# Designing a Binder for a DUF2188 Protein: Lessons from Sixteen Residues

The target is a DUF2188 domain-containing protein from Paracoccus, and the sequence used here may be only one domain of it. The binder is a 94-residue minibinder built from helices. Every structure and every verdict on binding below was computed, and none was measured in a laboratory.

Target sequence: MADKDRELIIEVCASGTEPAEWLVSGPKYEGEEITGGDVIRSTREAAIDEARHRATWVKKQPVRIEVAAGDGHDAEEWVEDTASS

Starting design: SMMVDALAADILKMLKKGVKPKHAVKYGFHYVARATAGEKSEEAKLRVFRNTVLKVIKEAKDPKKLAEFKKNLLKYAKGNSPDKAKVVEEVLAQ

Computed backbone of the complex, before any changes:
Amino acid sequence: MADKDRELIIEVCASGTEPAEWLVSGPKYEGEEITGGDVIRSTREAAIDEARHRATWVKKQPVRIEVAAGDGHDAEEWVEDTASS
Amino acid sequence: SMMVDALAADILKMLKKGVKPKHAVKYGFHYVARATAGEKSEEAKLRVFRNTVLKVIKEAKDPKKLAEFKKNLLKYAKGNSPDKAKVVEEVLAQ
């Protein structure tokens, strides 16, 4: 079915350590683990920049970016607009 | 060892502060790899990994988060390397 062409996910998550680090992983389907591409950035802004860069790797599929601050609140998320790469 | 204690403490702190168990697992793999990057022996690296995992499991206080941590630990290890997957299976069988 066409909806089995599911959106890909790029995750950004804070470590909760001091100083905080920000893990970026993906793009991947929900529930998959891909171990060769994870990176850590020193700031939230740098991690989001990396996530947006990775979103440009994806063609003709929606990409959702999730940002978890590691504080127990729900992740901020949006579908990234990659039309203008 | 002090390395294992520091690694486990960081992971336990993540779980306590509200980092989701699936993310704490990923950080755990990265932190152990970073801490052991200078080790020449793969067996020594696996020993640090094993002991860190054991300590987190032993000292985690929230049984619900611990159950999620264990589930994600096994899943991520199986995607990471056969050696780490075997270590995790052995640790979880204890």
């Amino acid at each position: 079915m066409a909806d089995k062409d599911r959106e890909l996910i790029i995750e950004v998550c804070a470590s909760g350590t001091e100083p905080a680090e920000w893990l970026v992983s993906g793009p991947k389907y929900e529930g998959e683990e891909i171990t060769g591409g994870d990176v850590i950035r020193s700031t939230r802004e740098a991690a989001i920049d990396e996530a947006r860069h990775r979103a440009t790797w994806v063609k003709k599929q929606p990409v959702r970016i999730e940002v978890a601050a590691g504080d127990g609140h729900d992740a901020e998320e949006w579908v990234e607009d990659t039309a203008s790469s | 060892s002090m390395m294992v204690d520091a690694l486990a403490a960081d992971i336990l702190k993540m779980l306590k502060k509200g980092v989701k168990p699936k993310h704490a697992v990923k950080y755990g793999f990265h932190y152990v790899a970073r801490a052991t990057a200078g080790e020449k022996s793969e067996e020594a690296k696996l020993r640090v990994f094993r002991n860190t995992v054991l300590k987190v499991i032993k000292e985690a206080k929230d049984p619900k988060k611990l159950a999620e941590f264990k589930k994600n630990l096994l899943k991520y290890a199986k995607g990471n390397s056969p050696d780490k997957a075997k270590v995790v299976e052995e640790v979880l069988a204890q």

## How the starting design sits

In the predicted complex, helix 2 of the binder did most of the work. Its Y27 lay against the target's A14, S15, E21, L23 and I40, and its side chain also hydrogen-bonded to the target backbone. Around it were charged partners: the binder's K22 and K26 paired with the target's E11, K26 also reached E33, and R34 paired with E21. Further along the helix, H30 rested against L23, D38 and I40.

Other parts of the binder held the edges. M14 and K17 in helix 1 met the target's S15–T17 loop, V19 in the next loop touched G70, and Y76 in helix 4 lay near E33, T35 and D38. Each candidate below changed one residue and was compared with the best design up to that point, called the working design.

## Near L23 and G70

The first candidate carried K to S at position 26, in helix 2. With this substitution introduced, tighter binding was predicted, so it was kept. The lysine had formed salt bridges with the target's E11 and E33, but it also sat close to the target's K28, a like charge. The serine gave up those salt bridges, still touched L23, and hydrogen-bonded to D38. Elsewhere, the binder's K71 picked up a salt bridge with E33. Relief from the nearby K28 may have helped, along with the smaller side chain.

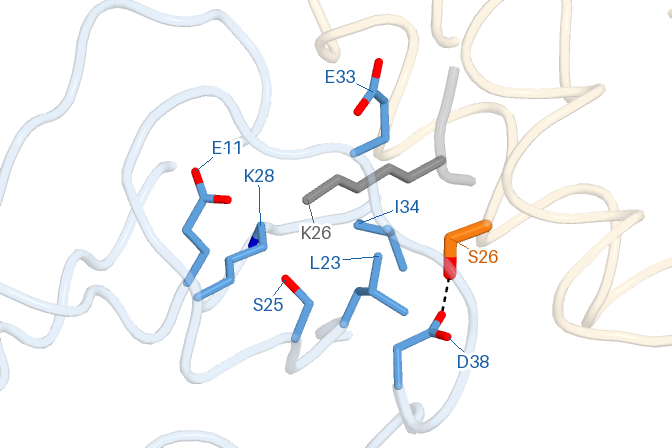
Close-up of K to S at position 26, with the old side chain in gray, the new one in orange and target residues including E11, L23, E33 and D38 in blue. These views use one predicted model apiece and draw its polar contacts as dashes; the text follows the consensus of the predictions, so the two can differ.

Next came V to Y at position 19, in the loop between helices 1 and 2. When it was introduced into the working design, predicted binding was severely weakened, and the valine stayed. V19 had rested on the target's G70 and shared a backbone-to-backbone hydrogen bond with it. With tyrosine, the model no longer settled on a trustworthy placement, so there are no new contacts to interpret. The much larger side chain may simply have been too bulky for this spot.

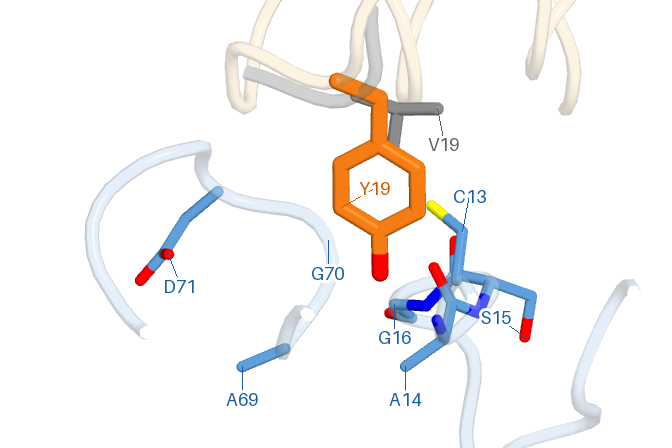
Close-up of V to Y at position 19, with the variant laid onto the earlier design's pose near target residues G16, G70 and D71.

## Near D38 and the S15–T17 loop

The binder bearing H to K at position 30, in helix 2, was predicted to fall far short of the working design and was dropped. H30 had hydrogen-bonded to the target's D38, through both that residue's side chain and its backbone, while resting on I40. The lysine variant gave no reliable pose. A positive charge might be expected to suit an aspartate, so charge alone evidently did not replace what histidine offered; the contacts do not say more.

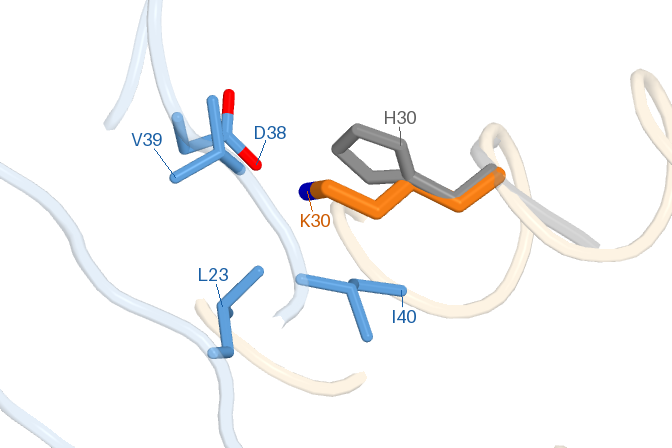
Close-up of H to K at position 30, with the variant laid onto the earlier design's pose near target residues L23, D38 and I40.

Position 14, in helix 1, changed from M to P. Predicted engagement of the target waned sharply, and the methionine was retained. M14 had made only light contact with S15 and T17, and the proline touched G16 instead. The binder's Y31, over in helix 2, also lost its hydrogen bond to E21. Since so little contact was at stake locally, the likelier problem is proline's well-known tendency to disrupt helices.

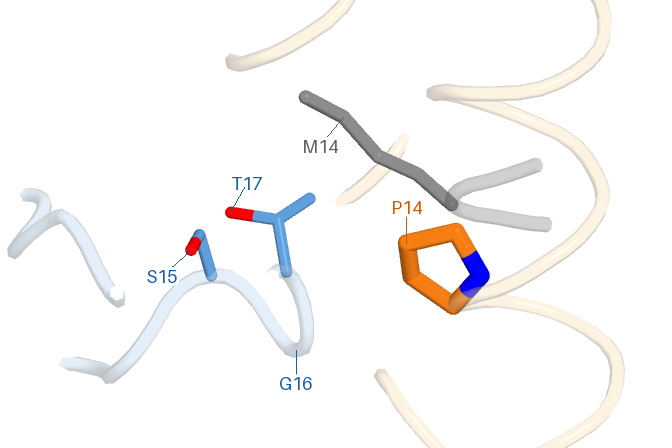
Close-up of M to P at position 14, beside target residues S15, G16 and T17.

## The acidic residues E21 and E11

The variant with R to Q at position 34, in helix 2, showed much poorer predicted binding and was not carried forward. R34 had formed a salt bridge with the target's E21. Glutamine is polar but uncharged, so it cannot form that pairing, and the model found no dependable arrangement for the complex. Loss of the charge is a reasonable suspect.

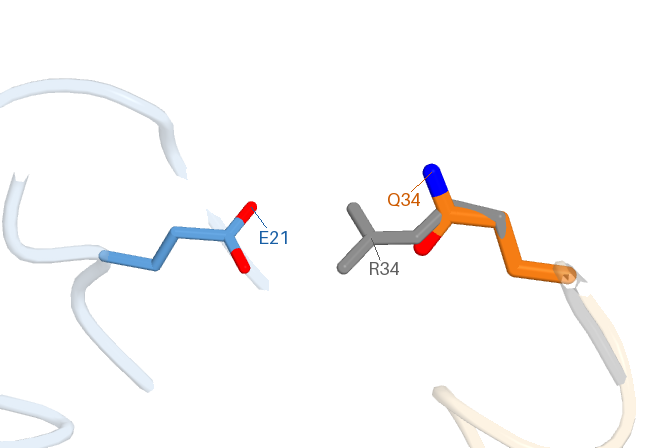
Close-up of R to Q at position 34, with the variant laid onto the earlier design's pose near target residue E21.

Another candidate replaced K with E at position 22, also in helix 2. With that change, the complex was predicted to be far less stable, so the lysine remained. K22 had paired with the target's E11, despite having K28 nearby, and had touched I34. The glutamate reversed the picture: it formed a salt bridge with K28 but now faced E11 with a matching negative charge. The new pairing apparently did not make up for the lost one and the added repulsion.

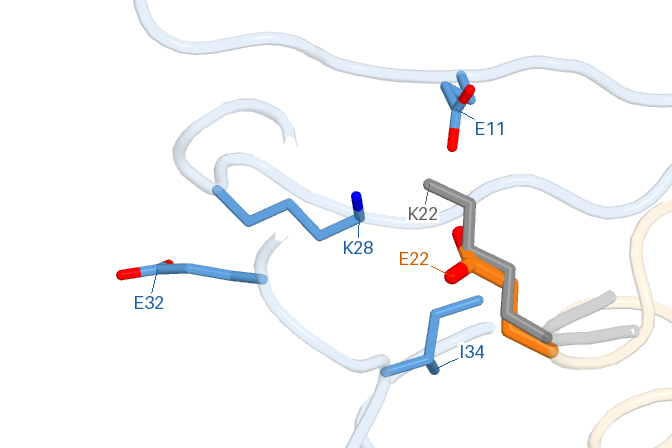
Close-up of K to E at position 22, near target residues E11, K28, E32 and I34.

## The center of helix 2

Introducing Y to F at position 27 brought tighter predicted binding, and the phenylalanine joined the working design. The tyrosine had hydrogen-bonded to the backbone of C13, S15, E21 and L23. Phenylalanine lacks the hydroxyl group, so those bonds went, but its ring rested on C13, A14, S15, E21, W22, L23 and I40. The site may favor a purely nonpolar ring over one with a polar group to satisfy.

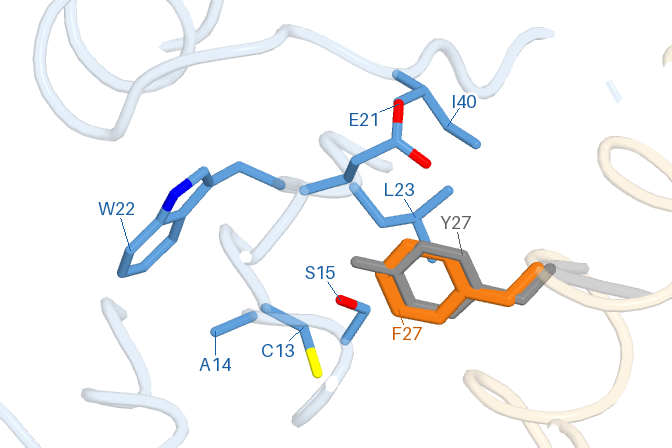
Close-up of Y to F at position 27, among target residues C13, A14, S15, E21, W22, L23 and I40.

When H to F at position 23 was introduced into the working design, predicted binding was left essentially unchanged, and the histidine was kept. H23, earlier in helix 2, had hydrogen-bonded to the target's E11 and lain against C13 and L23. Phenylalanine gave up the hydrogen bond but kept both neighbors and added contact with I34. The polar loss and the nonpolar gain may roughly have canceled out.

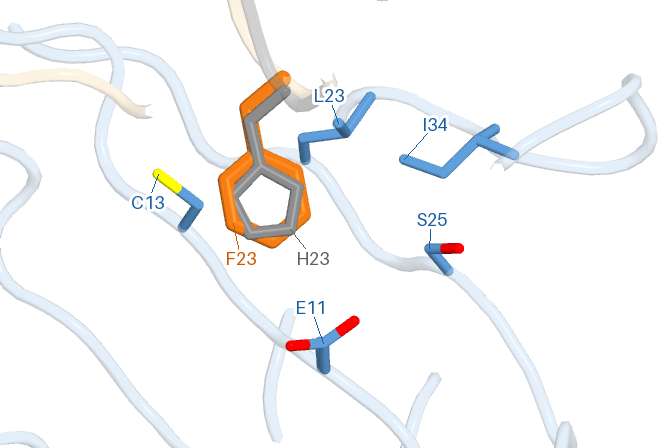
Close-up of H to F at position 23, near target residues E11, C13, L23 and I34.

## Beside G16, then back to position 27

The binder bearing K to R at position 17, in helix 1, was predicted to perform like the working design, which kept its lysine. Both side chains hydrogen-bonded to the backbone of the target's G16. Both are long and positively charged, which may be why the swap mattered so little.

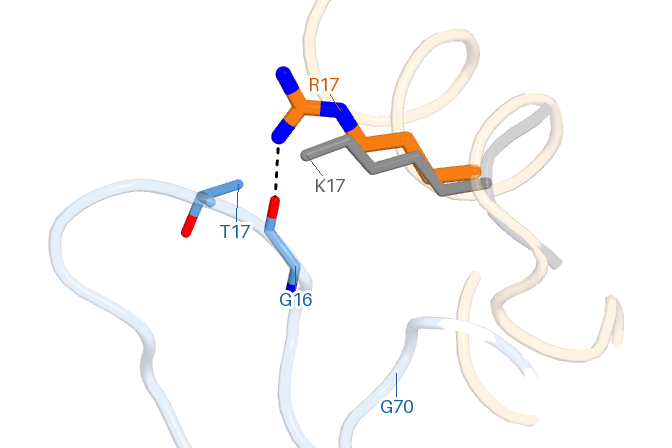
Close-up of K to R at position 17, near target residues G16, T17 and G70.

Position 27 came up again, this time as F to W. Predicted engagement of the target dropped steeply, and the phenylalanine stayed. Tryptophan kept most of the same neighbors and even gained a hydrogen bond to the backbone of A14, but lost its contact with C13. Around it, the binder's H23 and S26 let go of L23, and S26 lost its hydrogen bond to D38. The larger ring system may have crowded its surroundings.

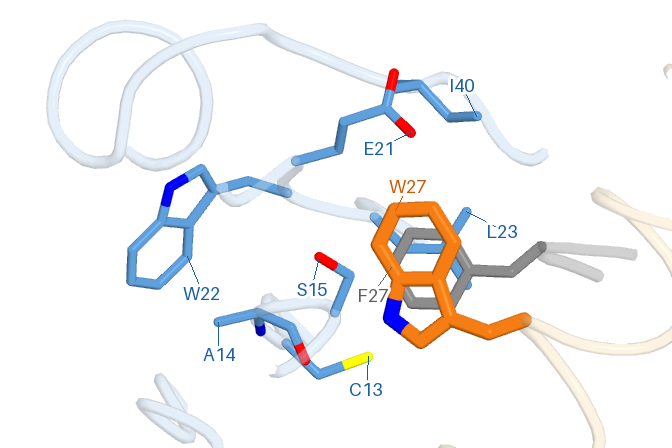
Close-up of F to W at position 27, among target residues C13, A14, E21, W22, L23 and I40.

## Along helix 2 toward E21

The variant with Y to N at position 31 showed far poorer predicted binding and went no further. Y31 had hydrogen-bonded to the target's E21, while the asparagine made only marginal contact with it. The binder's neighboring H30 also lost its hydrogen bonds to D38. Asparagine is shorter and has no aromatic ring, so it may not have filled the tyrosine's place.

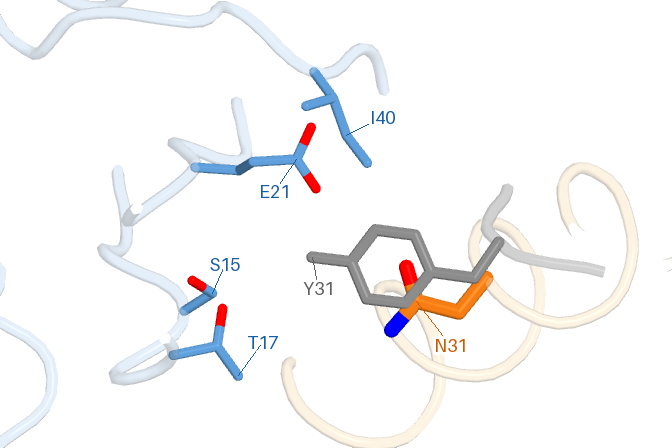
Close-up of Y to N at position 31, near target residues S15, T17, E21 and I40.

With F to K at position 27, the complex was predicted to be much less stable than before, and the working design stood. The phenylalanine's broad set of contacts, from C13 to I40, had no dependable counterpart, because no trustworthy pose emerged. A charged, flexible chain is probably a poor match for a place where a nonpolar ring had been resting.

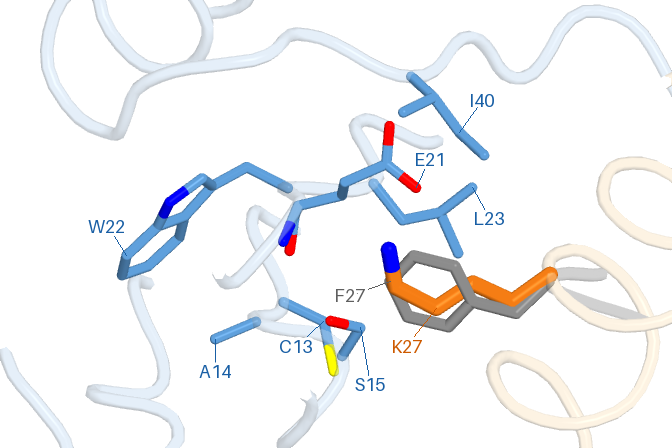
Close-up of F to K at position 27, with the variant laid onto the earlier design's pose among target residues C13, A14, W22, L23 and I40.

Introducing R to H at position 34 led to looser predicted binding, though the drop was smaller than with glutamine there. The arginine was kept. Its salt bridge with E21 disappeared, and the histidine held no lasting contact with the target. Histidine is shorter and often uncharged near neutral pH, which fits the loss of that pairing.

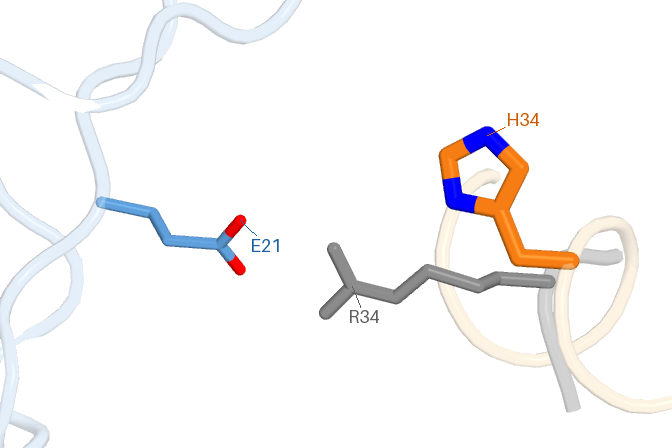
Close-up of R to H at position 34, near target residue E21.

## From E33 back to L23

When K to R at position 71, in helix 4, was introduced into the working design, predicted binding held about level, and the lysine stayed. Either residue formed a salt bridge with the target's E33. The shared positive charge is the simplest explanation for the similar result.

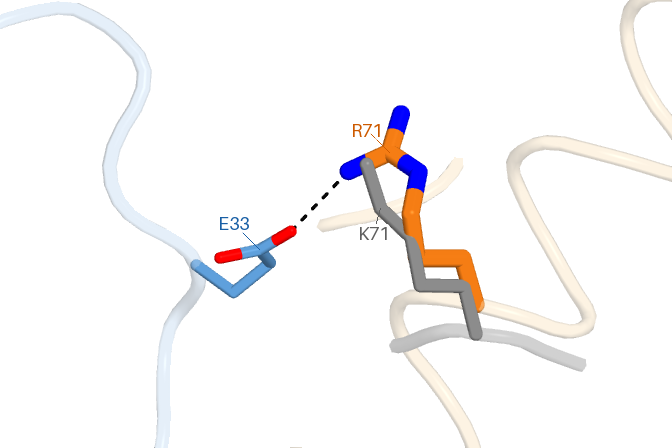
Close-up of K to R at position 71, near target residue E33.

The binder bearing F to M at position 27 was predicted to do far worse than the working design, and it was set aside. Methionine touched C13, S15 and L23 but lost A14, E21, W22 and I40. It is nonpolar, as phenylalanine is, but it has no ring, and that flat aromatic surface may be what the site rewards.

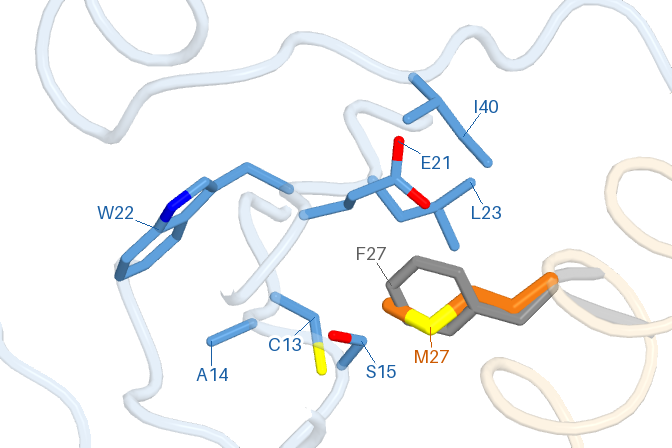
Close-up of F to M at position 27, among target residues C13, A14, S15, E21, W22, L23 and I40.

Position 26 returned with S to A. Predicted engagement of the target strengthened, and the alanine was carried forward. The serine had touched L23 and I34 and hydrogen-bonded to D38. The alanine kept the two nonpolar neighbors and gave up the hydrogen bond. That bond was evidently not essential in the model, and a small nonpolar side chain may suit these neighbors better.

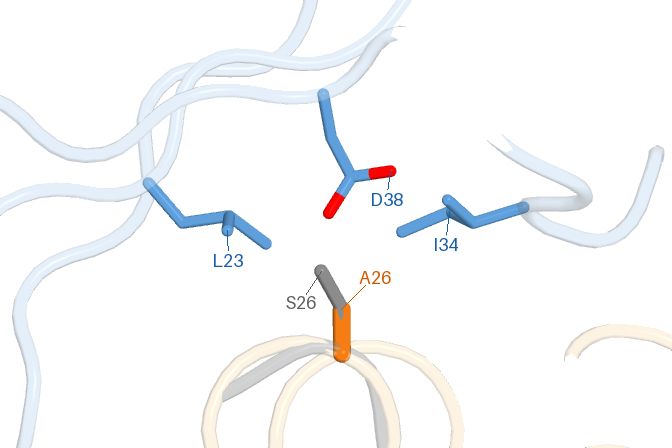
Close-up of S to A at position 26, near target residues L23, I34 and D38.

## The finished design

The overall best was the design carrying that alanine. It differs from the start at two neighboring positions, with K replaced by A at 26 and Y by F at 27. It was predicted to bind far better than the starting design, with a confidently placed interface.

Final design: SMMVDALAADILKMLKKGVKPKHAVAFGFHYVARATAGEKSEEAKLRVFRNTVLKVIKEAKDPKKLAEFKKNLLKYAKGNSPDKAKVVEEVLAQ

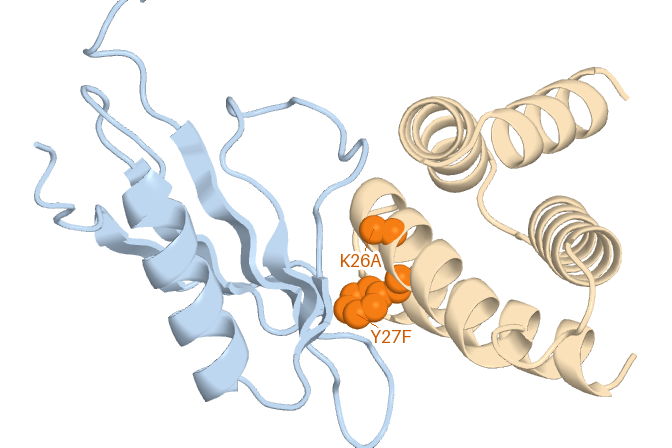
The whole final complex, with the target in pale blue, the binder in pale orange and the side chains that differ from the start shown as orange spheres.

## What this target wants from a binder

The predictions favor a nonpolar aromatic ring at the center of helix 2. At position 27, phenylalanine was preferred to tyrosine, while tryptophan, methionine and lysine all fared much worse than phenylalanine. Ring, size and lack of charge all seem to matter there. Next door, at position 26, the predictions favor something small beside L23 and I34: serine improved on lysine, and alanine improved on serine.

Around that center, the target's acidic residues call for specific partners. The predictions favor a positive charge at position 22 facing E11, and arginine at position 34 facing E21, where neither glutamine nor histidine sufficed. They also favor tyrosine at position 31 near E21 and histidine at position 30 near D38, though only one alternative was tried at each.

The edges were mixed. Positions 17 and 71 accepted either lysine or arginine, and position 23 accepted histidine or phenylalanine. By contrast, the predictions advise against proline at position 14 and a bulky tyrosine at position 19 beside G70. The broader lesson is that more hydrogen bonds or salt bridges did not always mean better predicted binding: both improved positions gave some up, and what suited each site was the size and character of its side chain.